# Side-chain swaps in a minibinder against a germin-like protein

The target is a germin-like protein from vascular plants (Tracheophyta).

Target sequence: MNITGDFFTYTGFRAAMNMTMPMPPPALQNFTVTKATMMEFPALNGQSVSYAMLKFPSESVNPPHTHPRAAELLLVLNGTLCVGFIDTAGKLYTQDLEEGDMFVFPKGLVHYQYNPGQSPAVALSSFGSAAAGTVSVPVTVFGTGIDDAVLAKSFKTDVPTVQKLKLALTPPPKK

Starting binder sequence: DEELFEEFYREYGSLDEDDVREIIRKGRELYREHPELFKDESDVRSTMERALAFRLNWDNYYV

Predicted structure:
């Protein structure tokens, strides 16, 4: 085994850094993430840091989610972005970020990012873990098989309304 | 509803055929059993399209 600088190098962000490329067709545009965690970049194992590059087409959202093992520090590289998180007392903190602005999402708290503008936005997020994890709130709640009755009672609504949400938020079967 | 399947598959054909048919079946069934959840048939179609778009873009999200 010959370990060189290549082992400590991640090049997967090169295509993502091309901010002059045309956006995908609007009908298929969605928020995307390119991760550089220990899974993609093994040299990060044990180093307590990682990055993700986030791209937001016009009107796209990274829906409410958590990172259970790390805080996230987000830097807007291009465009503008609306962000927020909810603390343990239920208070919502929001901000409209411009290019060059930073925002911190405290560890484990529910948060989101949204591009309400007509131009794409790009952000770089750093995490205090090589494997921060991600738990999507809409998918976890509606896409994992929790009983309809439990969800209907939890959301103070009826079973058919829950079934409509599940229809839209169930991921494809794995294998 | 073979006509609707062909329309959806034309745009969402990267998905498994069974996934597209499942969305159509579930959307039709929900509308039949609970028409009050939808403004009209066009609203049912839009709901199906959002479900198809979600499945198509799933791998572009984090997990």
């Amino acid at each position: 085994m010959n370990i060189t600088g290549d082992f400590f190098t991640y090049t997967g962000f090169r295509a993502a850094m091309n901010m002059t490329m045309p956006m995908p067709p609007p009908a298929l545009q969605n928020f995307t993430v390119t991760k550089a965690t220990m899974m993609e970049f093994p040299a990060l194992n044990g180093q307590s840091v990682s990055y993700a590059m986030l791209k937001f087409p016009s009107e796209s959202v990274n829906p409410p989610h958590t990172h259970p093992r790390a805080a996230e520090l987000l830097l807007v590289l291009n465009g503008t972005l609306c962000v927020g998180f909810i603390d343990t007392a239920g208070k919502l903190y929001t901000q409209d970020l411009e290019e060059g602005d930073m925002f911190v999402f405290p560890k484990g708290l529910v948060h989101y990012q949204y591009n309400p503008g007509q131009s794409p936005a790009v952000a770089l997020s750093s995490f205090g873990s090589a494997a921060a994890g991600t738990v999507s709130v809409p998918v976890t709640v509606f896409g994992t098989g929790i009983d309809d009755a439990v969800l209907a009672k939890s959301f103070k609504t009826d079973v058919p309304t829950v079934q409509k949400l599940k229809l839209a938020l169930t991921p494809p079967p794995k294998k | 509803d073979e006509e609707l399947f062909e329309e959806f598959y034309r745009e969402y054909g990267s998905l498994d055929e069974d996934d597209v048919r499942e969305i159509i079946r579930k959307g039709r069934e929900l509308y039949r059993e609970h028409p009050e959840l939808f403004k009209d048939e066009s609203d049912v179609r839009s709901t199906m399209e959002r479900a198809l778009a979600f499945r198509l873009n799933w791998d572009n999200y984090y997990v």

All structures and outcomes described here are model predictions, and none comes from an experiment.

## V63Q

In silico, the V63Q mutant's affinity is on par with the starting design's. The binder's terminal Val63 only grazes target Lys35 and Thr134, and the more polar Gln63 does likewise while also brushing Gly133. The swap is not kept.

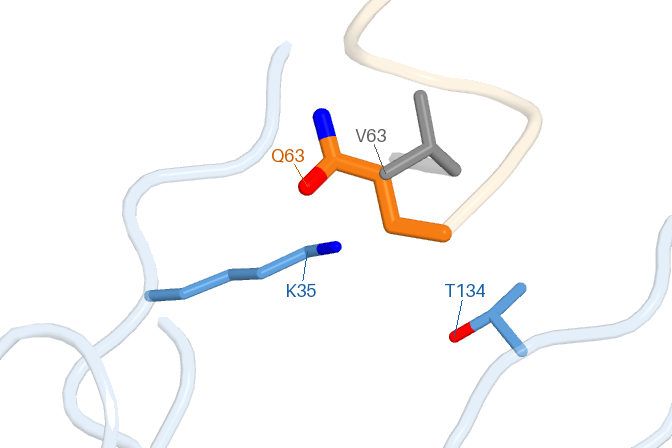
V63Q near target Lys35 and Thr134, with the old side chain in gray, the new one in orange and target residues in blue. Here and below, any dashes link polar atoms that lie close in one sampled model; some don't hold up in repeat predictions, and the text doesn't count them.

## F38L and F54V

Introduced into the starting design, F38L and F54V produce a predicted loss in binding. Binder Phe38, in a loop, rests against target Lys164, which Leu38 hardly reaches. In helix 3, Phe54 covers target Val139, Leu169 and Thr170, whereas Val54 retains only Leu169. Both smaller side chains probably bury less nonpolar surface, and a new salt bridge from binder Asp43 to target Lys164 does not appear to compensate.

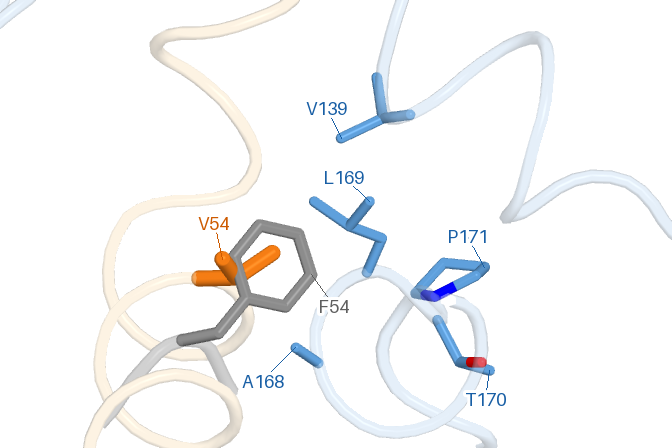
F54V beside target Val139, Leu169 and Thr170.

## G27A, L37R, F38L and T47M

G27A, L37R, F38L and T47M are expected to make the binder far looser, and the model finds no reliable bound arrangement. Binder Leu37 originally lies against target Pro160 and Lys164 and hydrogen-bonds to that lysine through its backbone. Arginine would bring a like charge near the lysine, while neighboring F38L shrinks another of its packing partners. Binder Gly27 and Thr47 make only glancing contacts. No single swap can be blamed.

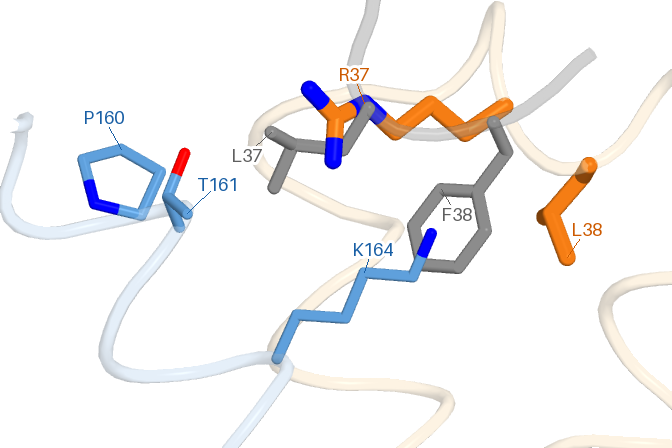
L37R and F38L, laid onto the earlier design's pose, with target Pro160, Thr161 and Lys164.

## D19E and R55A

The D19E and R55A mutant's computed affinity falls far below the starting design's, and its placement on the target is uncertain. Binder Asp19, in helix 2, and Arg55, in helix 3, originally meet target Pro173 and Pro172, respectively. Alanine removes most of the arginine's reach, plausibly the greater disturbance, although the lengthening at position 19 is not tested separately.

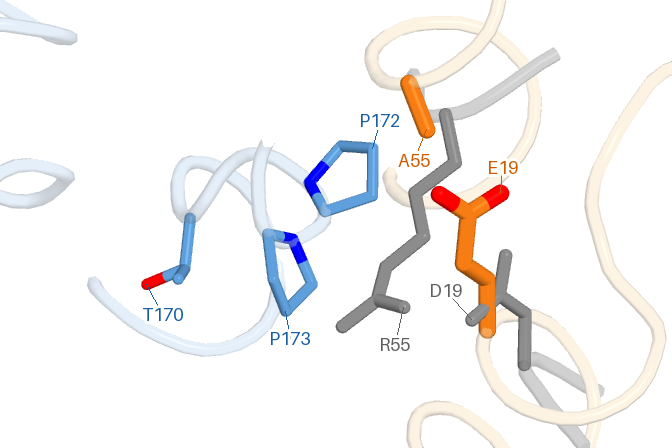
R55A and D19E near target Thr170, Pro172 and Pro173.

## F54H

On its own, F54H produces a loss in modelled binding relative to the starting design. Binder His54 stays against target Leu169 and hydrogen-bonds to its backbone, but gives up the phenyl ring's packing with Val139 and Thr170. Binder Asn57 also leaves target Asn30, while the salt bridge from binder Asp43 to target Lys164 appears again. In this setting, the polar gains seem not to repay the lost packing.

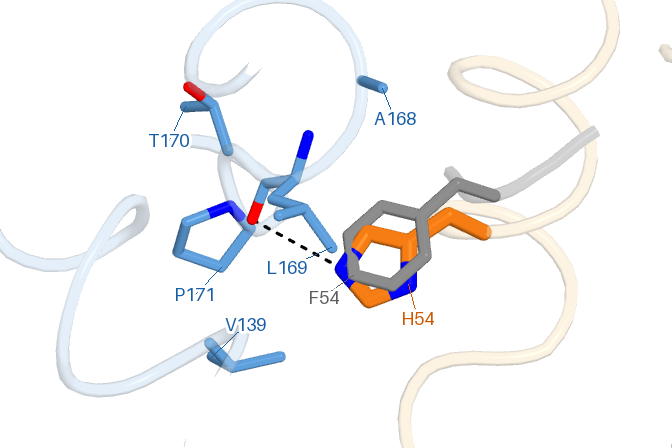
F54H with target Val139, Leu169 and Thr170.

## H34F, W58V, Y61Q and Y62Q

H34F, W58V, Y61Q and Y62Q are predicted to make the binder looser than the starting design. Binder Trp58 spans target Val139, Pro171 and Pro172, but Val58 meets only Pro172. Prolines stack well against aromatic rings, so this is a likely cost. On the binder, Phe34 preserves the histidine's contact with target Pro160, Gln61 settles against target Phe31, and the Gln62 backbone bonds to target Lys35, yet the combination is discarded.

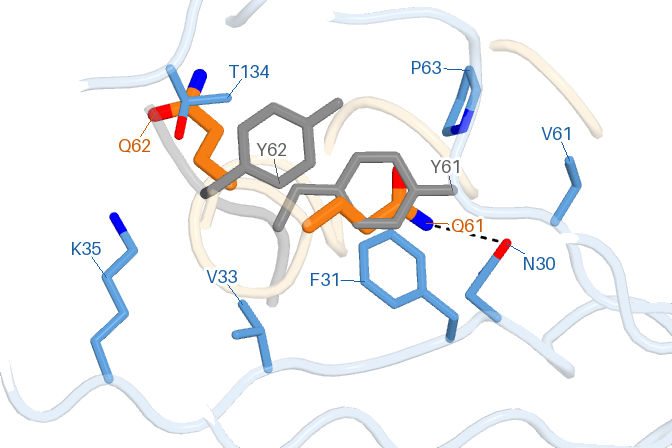
Y62Q and Y61Q near target Asn30, Phe31, Val33 and Lys35.

## A53N and W58Y

In silico, the A53N and W58Y mutant's affinity improves over the starting design's. Binder Ala53 has no lasting contact, whereas the Asn53 amide hydrogen-bonds to target Asn30. Tyr58 loses the tryptophan's contact with target Val139 but holds an aromatic face against Pro171 and Pro172. Adding a polar contact while preserving proline packing may explain the gain, though neither swap is isolated. Both are carried forward in the best design so far.

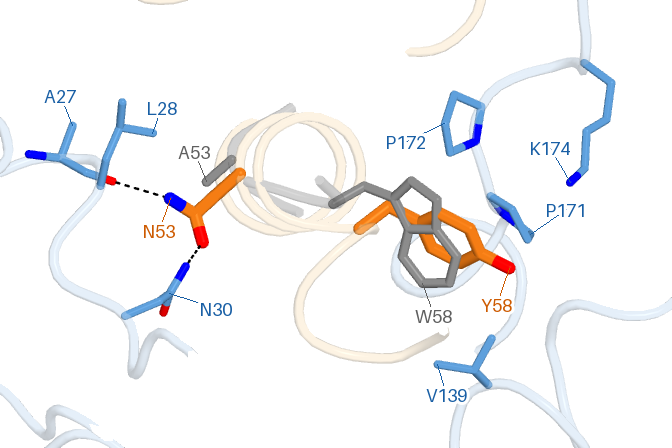
W58Y and A53N with target Asn30, Val139, Pro171 and Pro172.

## R50N

Introduced into the best design so far, R50N produces no net change in predicted binding. Arginine and asparagine at this position in binder helix 3 both merely skim target Ala168, suggesting that the long, charged side chain adds little. Binder Glu11 picks up a contact with target Leu28, but the swap is not retained.

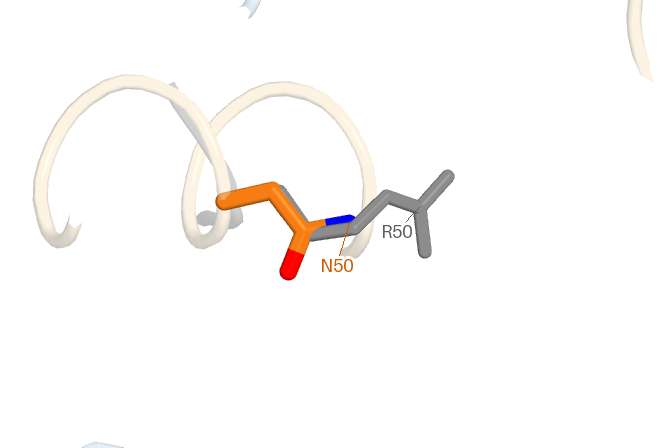
R50N, with no target residue close enough to be drawn.

## L37F and A51H

L37F and A51H are expected to leave the binder much looser than the best design so far, without a dependable pose. In that design, binder Leu37 fits against target Pro160 and Thr161 and bonds through its backbone to Lys164, while Ala51 sits just off target Leu167 and Ala168. Both swaps add a rigid ring close to the target, so crowding at either site is possible.

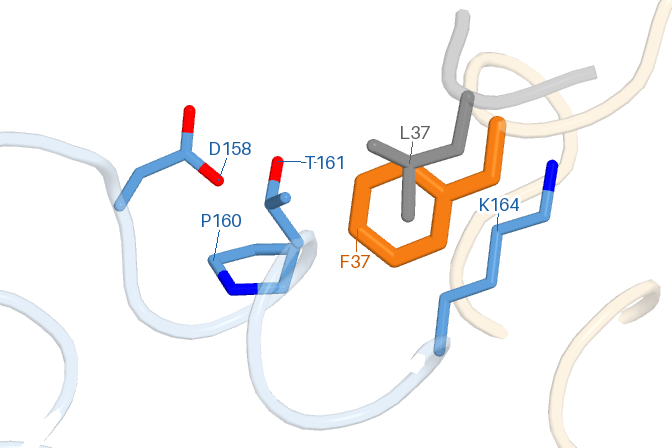
L37F beside target Pro160, Thr161 and Lys164.

## F54N and Y62F

The F54N and Y62F mutant's modelled affinity declines relative to the best design so far. Binder Asn54 only brushes target Val139, Leu169 and Thr170, the patch that phenylalanine covers. Phe62 keeps the tyrosine's contact with target Val139, which points to the small, polar residue at position 54 as the likelier cause.

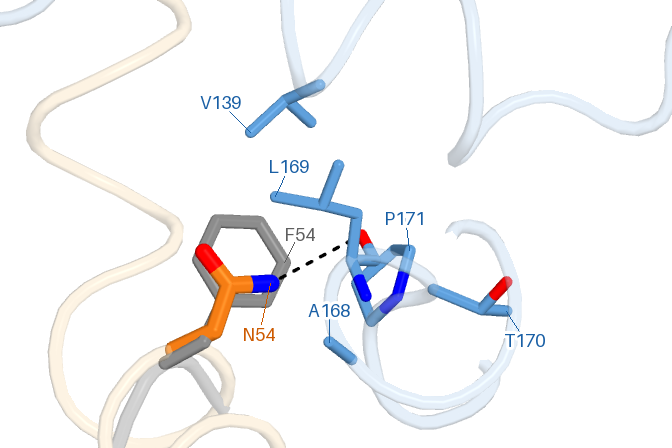
F54N facing target Val139, Leu169 and Thr170.

## F38M, F54Y, L56A and Y62R

Added to the best design so far, F38M, F54Y, L56A and Y62R produce a large predicted loss in binding, and no trustworthy complex emerges. The swaps remove binder rings from target Lys164 (position 38) and Val139 (position 62), add a hydroxyl near target Leu169, and shorten a side chain near target Leu28. Their separate effects cannot be resolved.

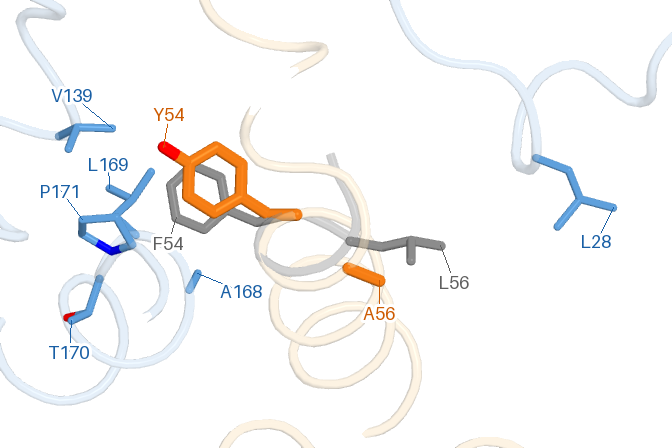
F54Y and L56A with target Leu28, Val139, Leu169 and Thr170.

## E11F, F38W, R50P and F54Y

E11F, F38W, R50P and F54Y are computed to make the binder looser than the best design so far. The contacts do not explain this: binder Phe11 gains target Pro25, Trp38 stays on target Lys164, and Tyr54 keeps the phenylalanine's partners while adding target Pro171. Pro50 lacks the backbone amide hydrogen that a helix normally uses, so it may strain binder helix 3.

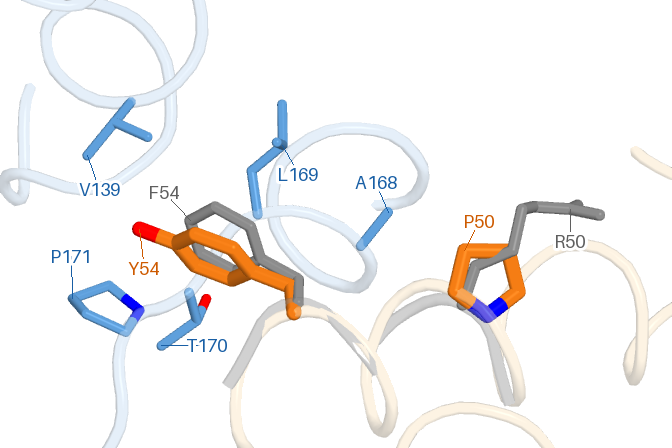
F54Y and R50P with target Val139, Ala168, Leu169 and Pro171.

## T47F

In silico, the T47F mutant's affinity improves over the best design so far. Binder Thr47, in helix 3, scarcely reaches target Lys164 and Leu167, whereas Phe47 lies against both and against Ala168. The ring probably fills an underpacked nonpolar space along this target helix. Elsewhere, binder Asn60 gains a hydrogen bond to the backbone of target Val33, and binder Leu30 loses target Gln163. T47F is carried forward.

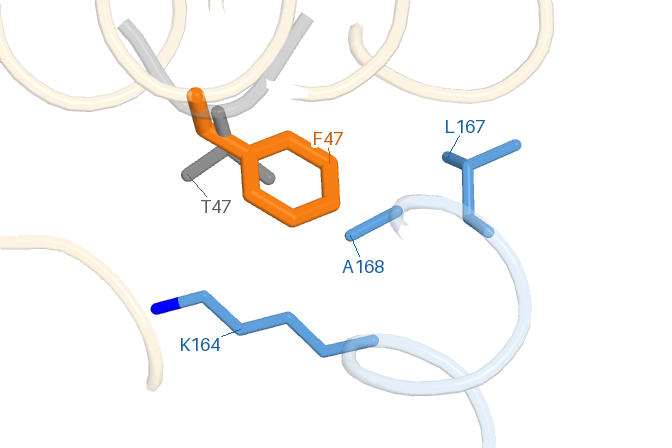
T47F beside target Lys164, Leu167 and Ala168.

## F38L, F47S, N53Q and F54Y

Introduced into the best design so far, F38L, F47S, N53Q and F54Y produce a steep loss in predicted binding, with no credible docked structure. F38L and F47S strip binder rings from around target Lys164, and N53Q lengthens the side chain that bonds to target Asn30. Tyr54 is accommodated in an earlier mutant, so lost packing on the target helix is the more plausible explanation.

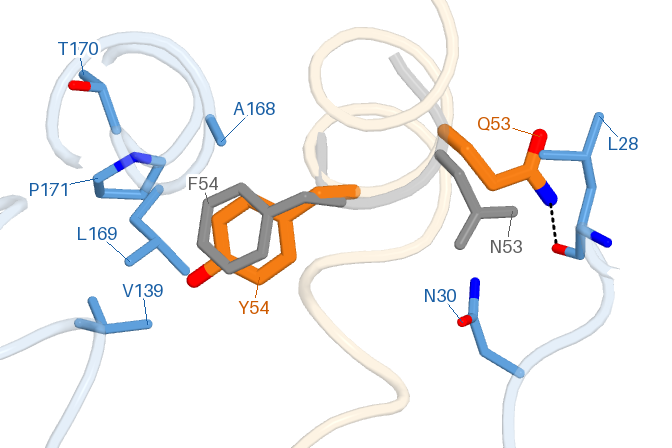
F54Y and N53Q with target Asn30, Val139, Leu169 and Thr170.

## K26M, L30Q, L37D and Y58W

K26M, L30Q, L37D and Y58W are predicted to make the binder far looser than the best design so far, leaving its position unresolved. Y58W restores the starting residue, and K26M alters a contact with target Leu167. L30Q and L37D put polar groups in place of binder leucines that flank target Lys164. Even an opposite charge may be a poor substitute for nonpolar packing around this lysine.

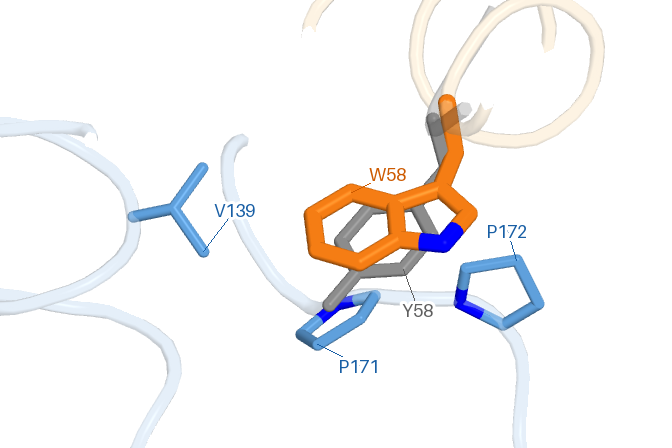
Y58W with target Val139, Pro171 and Pro172.

## G13P, F54H, Y62V and V63Q

The G13P, F54H, Y62V and V63Q mutant's computed affinity improves over the best design so far, and all four swaps are kept. Binder His54 again trades broad packing for a hydrogen bond to the backbone of target Leu169. Val62 largely withdraws from target Val139, but binder Tyr58 now reaches it, and binder Arg55 meets target Thr170. These neighbors may cover the surface that histidine leaves.

The backbone of binder Gln63 bonds to target Lys35, while Pro13 makes no stable contact and may stiffen its loop. Binder Asn53 exchanges target Asn30 for the backbone of Ala27. Tested alone in the starting design, F54H is unfavorable and V63Q neutral, so the gain appears to depend on the other swaps or the altered background.

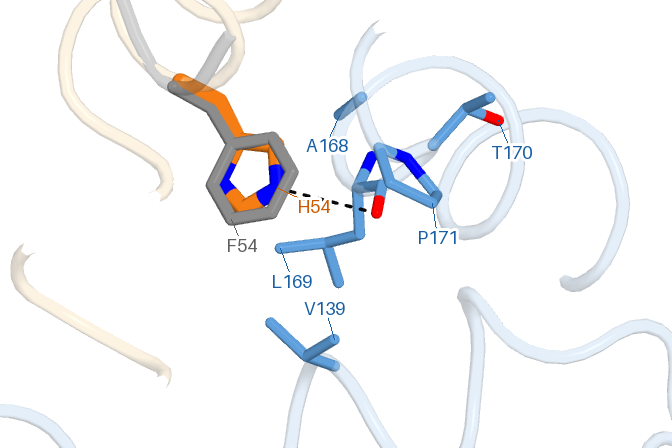
F54H alongside target Val139, Leu169 and Thr170.

## S46R and R50I

Introduced into the best design so far, S46R and R50I produce a loss in modelled binding. Neither binder position holds a persistent target contact before or after the swaps. However, binder Asn53 loses its bond to the backbone of target Ala27, and binder Leu56 leaves target Leu28, suggesting an indirect effect on how helix 3 sits.

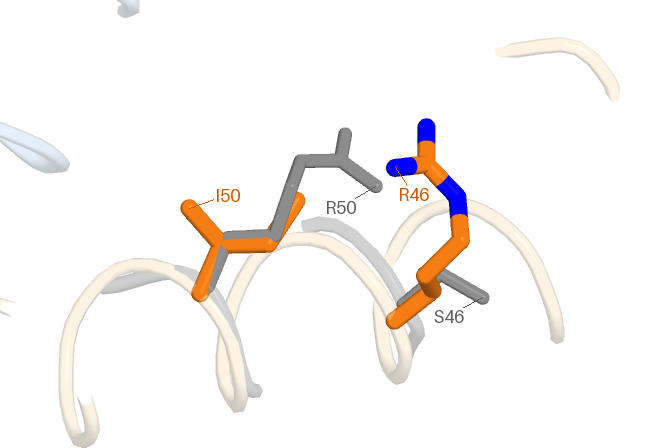
S46R and R50I, with no target residue near enough to be shown.

## F8L

F8L is expected to make the binder neither tighter nor looser than the best design so far. This position in binder helix 1 has no consistent target contact with either side chain. Binder Asn60 gains some packing with target Val33, but the swap is not adopted.

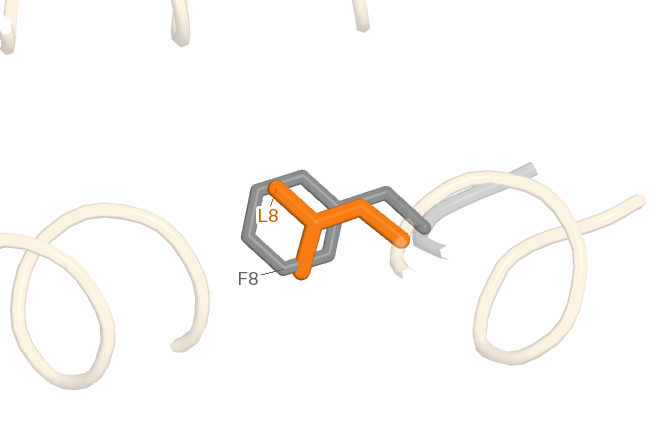
F8L, with no target residue within drawing range.

## L37R, H54M, Y58F and Y61M

In silico, the L37R, H54M, Y58F and Y61M mutant's affinity drops far below that of the best design so far, and no convincing pose remains. Arg37 again places a positive charge near target Lys164. The methionines cannot reproduce the hydrogen bonds from binder His54 to target Leu169 and from binder Tyr61 to target Asn30, while Phe58 removes a hydroxyl near the target prolines. Any of these changes could contribute.

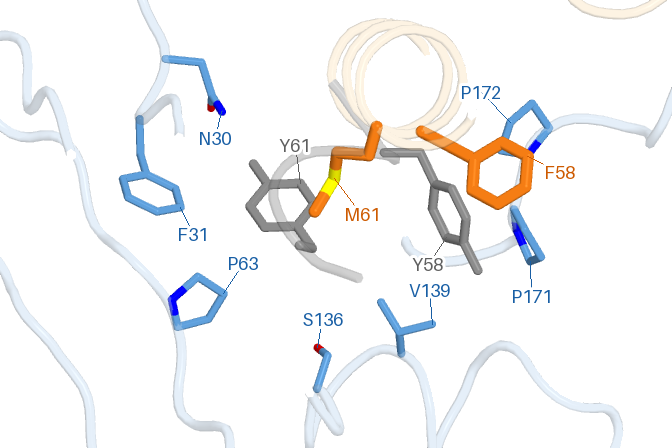
Y61M and Y58F, laid onto the earlier design's pose, with target Asn30, Pro63, Pro171 and Pro172.

## The resulting design and the target's preferences

The overall best design carries G13P, T47F, A53N, F54H, W58Y, Y62V and V63Q. It is predicted to bind far better than the starting design, with a confidently modelled interface.

Final binder sequence: DEELFEEFYREYPSLDEDDVREIIRKGRELYREHPELFKDESDVRSFMERALNHRLNYDNYVQ

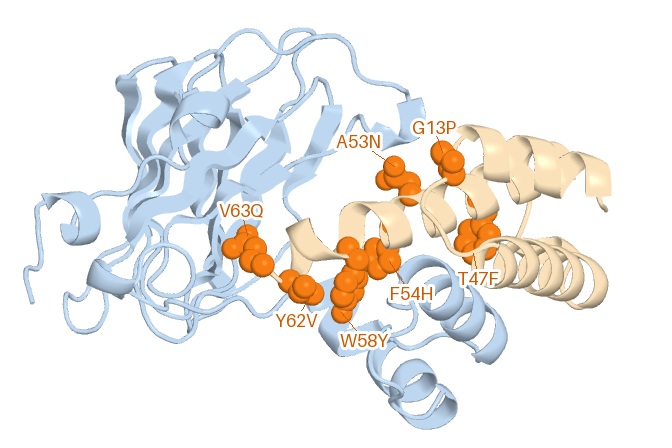
The whole final complex, with the target in pale blue, the binder in pale orange and side chains that differ from the start as orange spheres.

The predictions favor nonpolar packing along the target helix from Pro160 to Ala168, supplied mainly by binder Leu30, Leu37, Phe38 and Phe47. The ring at position 47 is the only gain traced to a single swap. Every mutant that replaces Leu37 fares far worse, and every one that replaces Phe38 also declines, although always alongside other swaps.

Around target Val139 and Leu169 to Pro172, the models favor rings at binder positions 54 and 58. Tyrosine suits position 58, while position 54 takes phenylalanine or, in the final context, a hydrogen-bonding histidine. Toward target Ala27 to Lys35, they favor hydrogen bonding by binder Asn53, Asn60, Tyr61 and the backbone of residue 63.

The predictions argue against small side chains at binder positions 47, 54 and 58, charge or added bulk at position 37, and, more tentatively, proline within helix 3 or truncation of Arg55.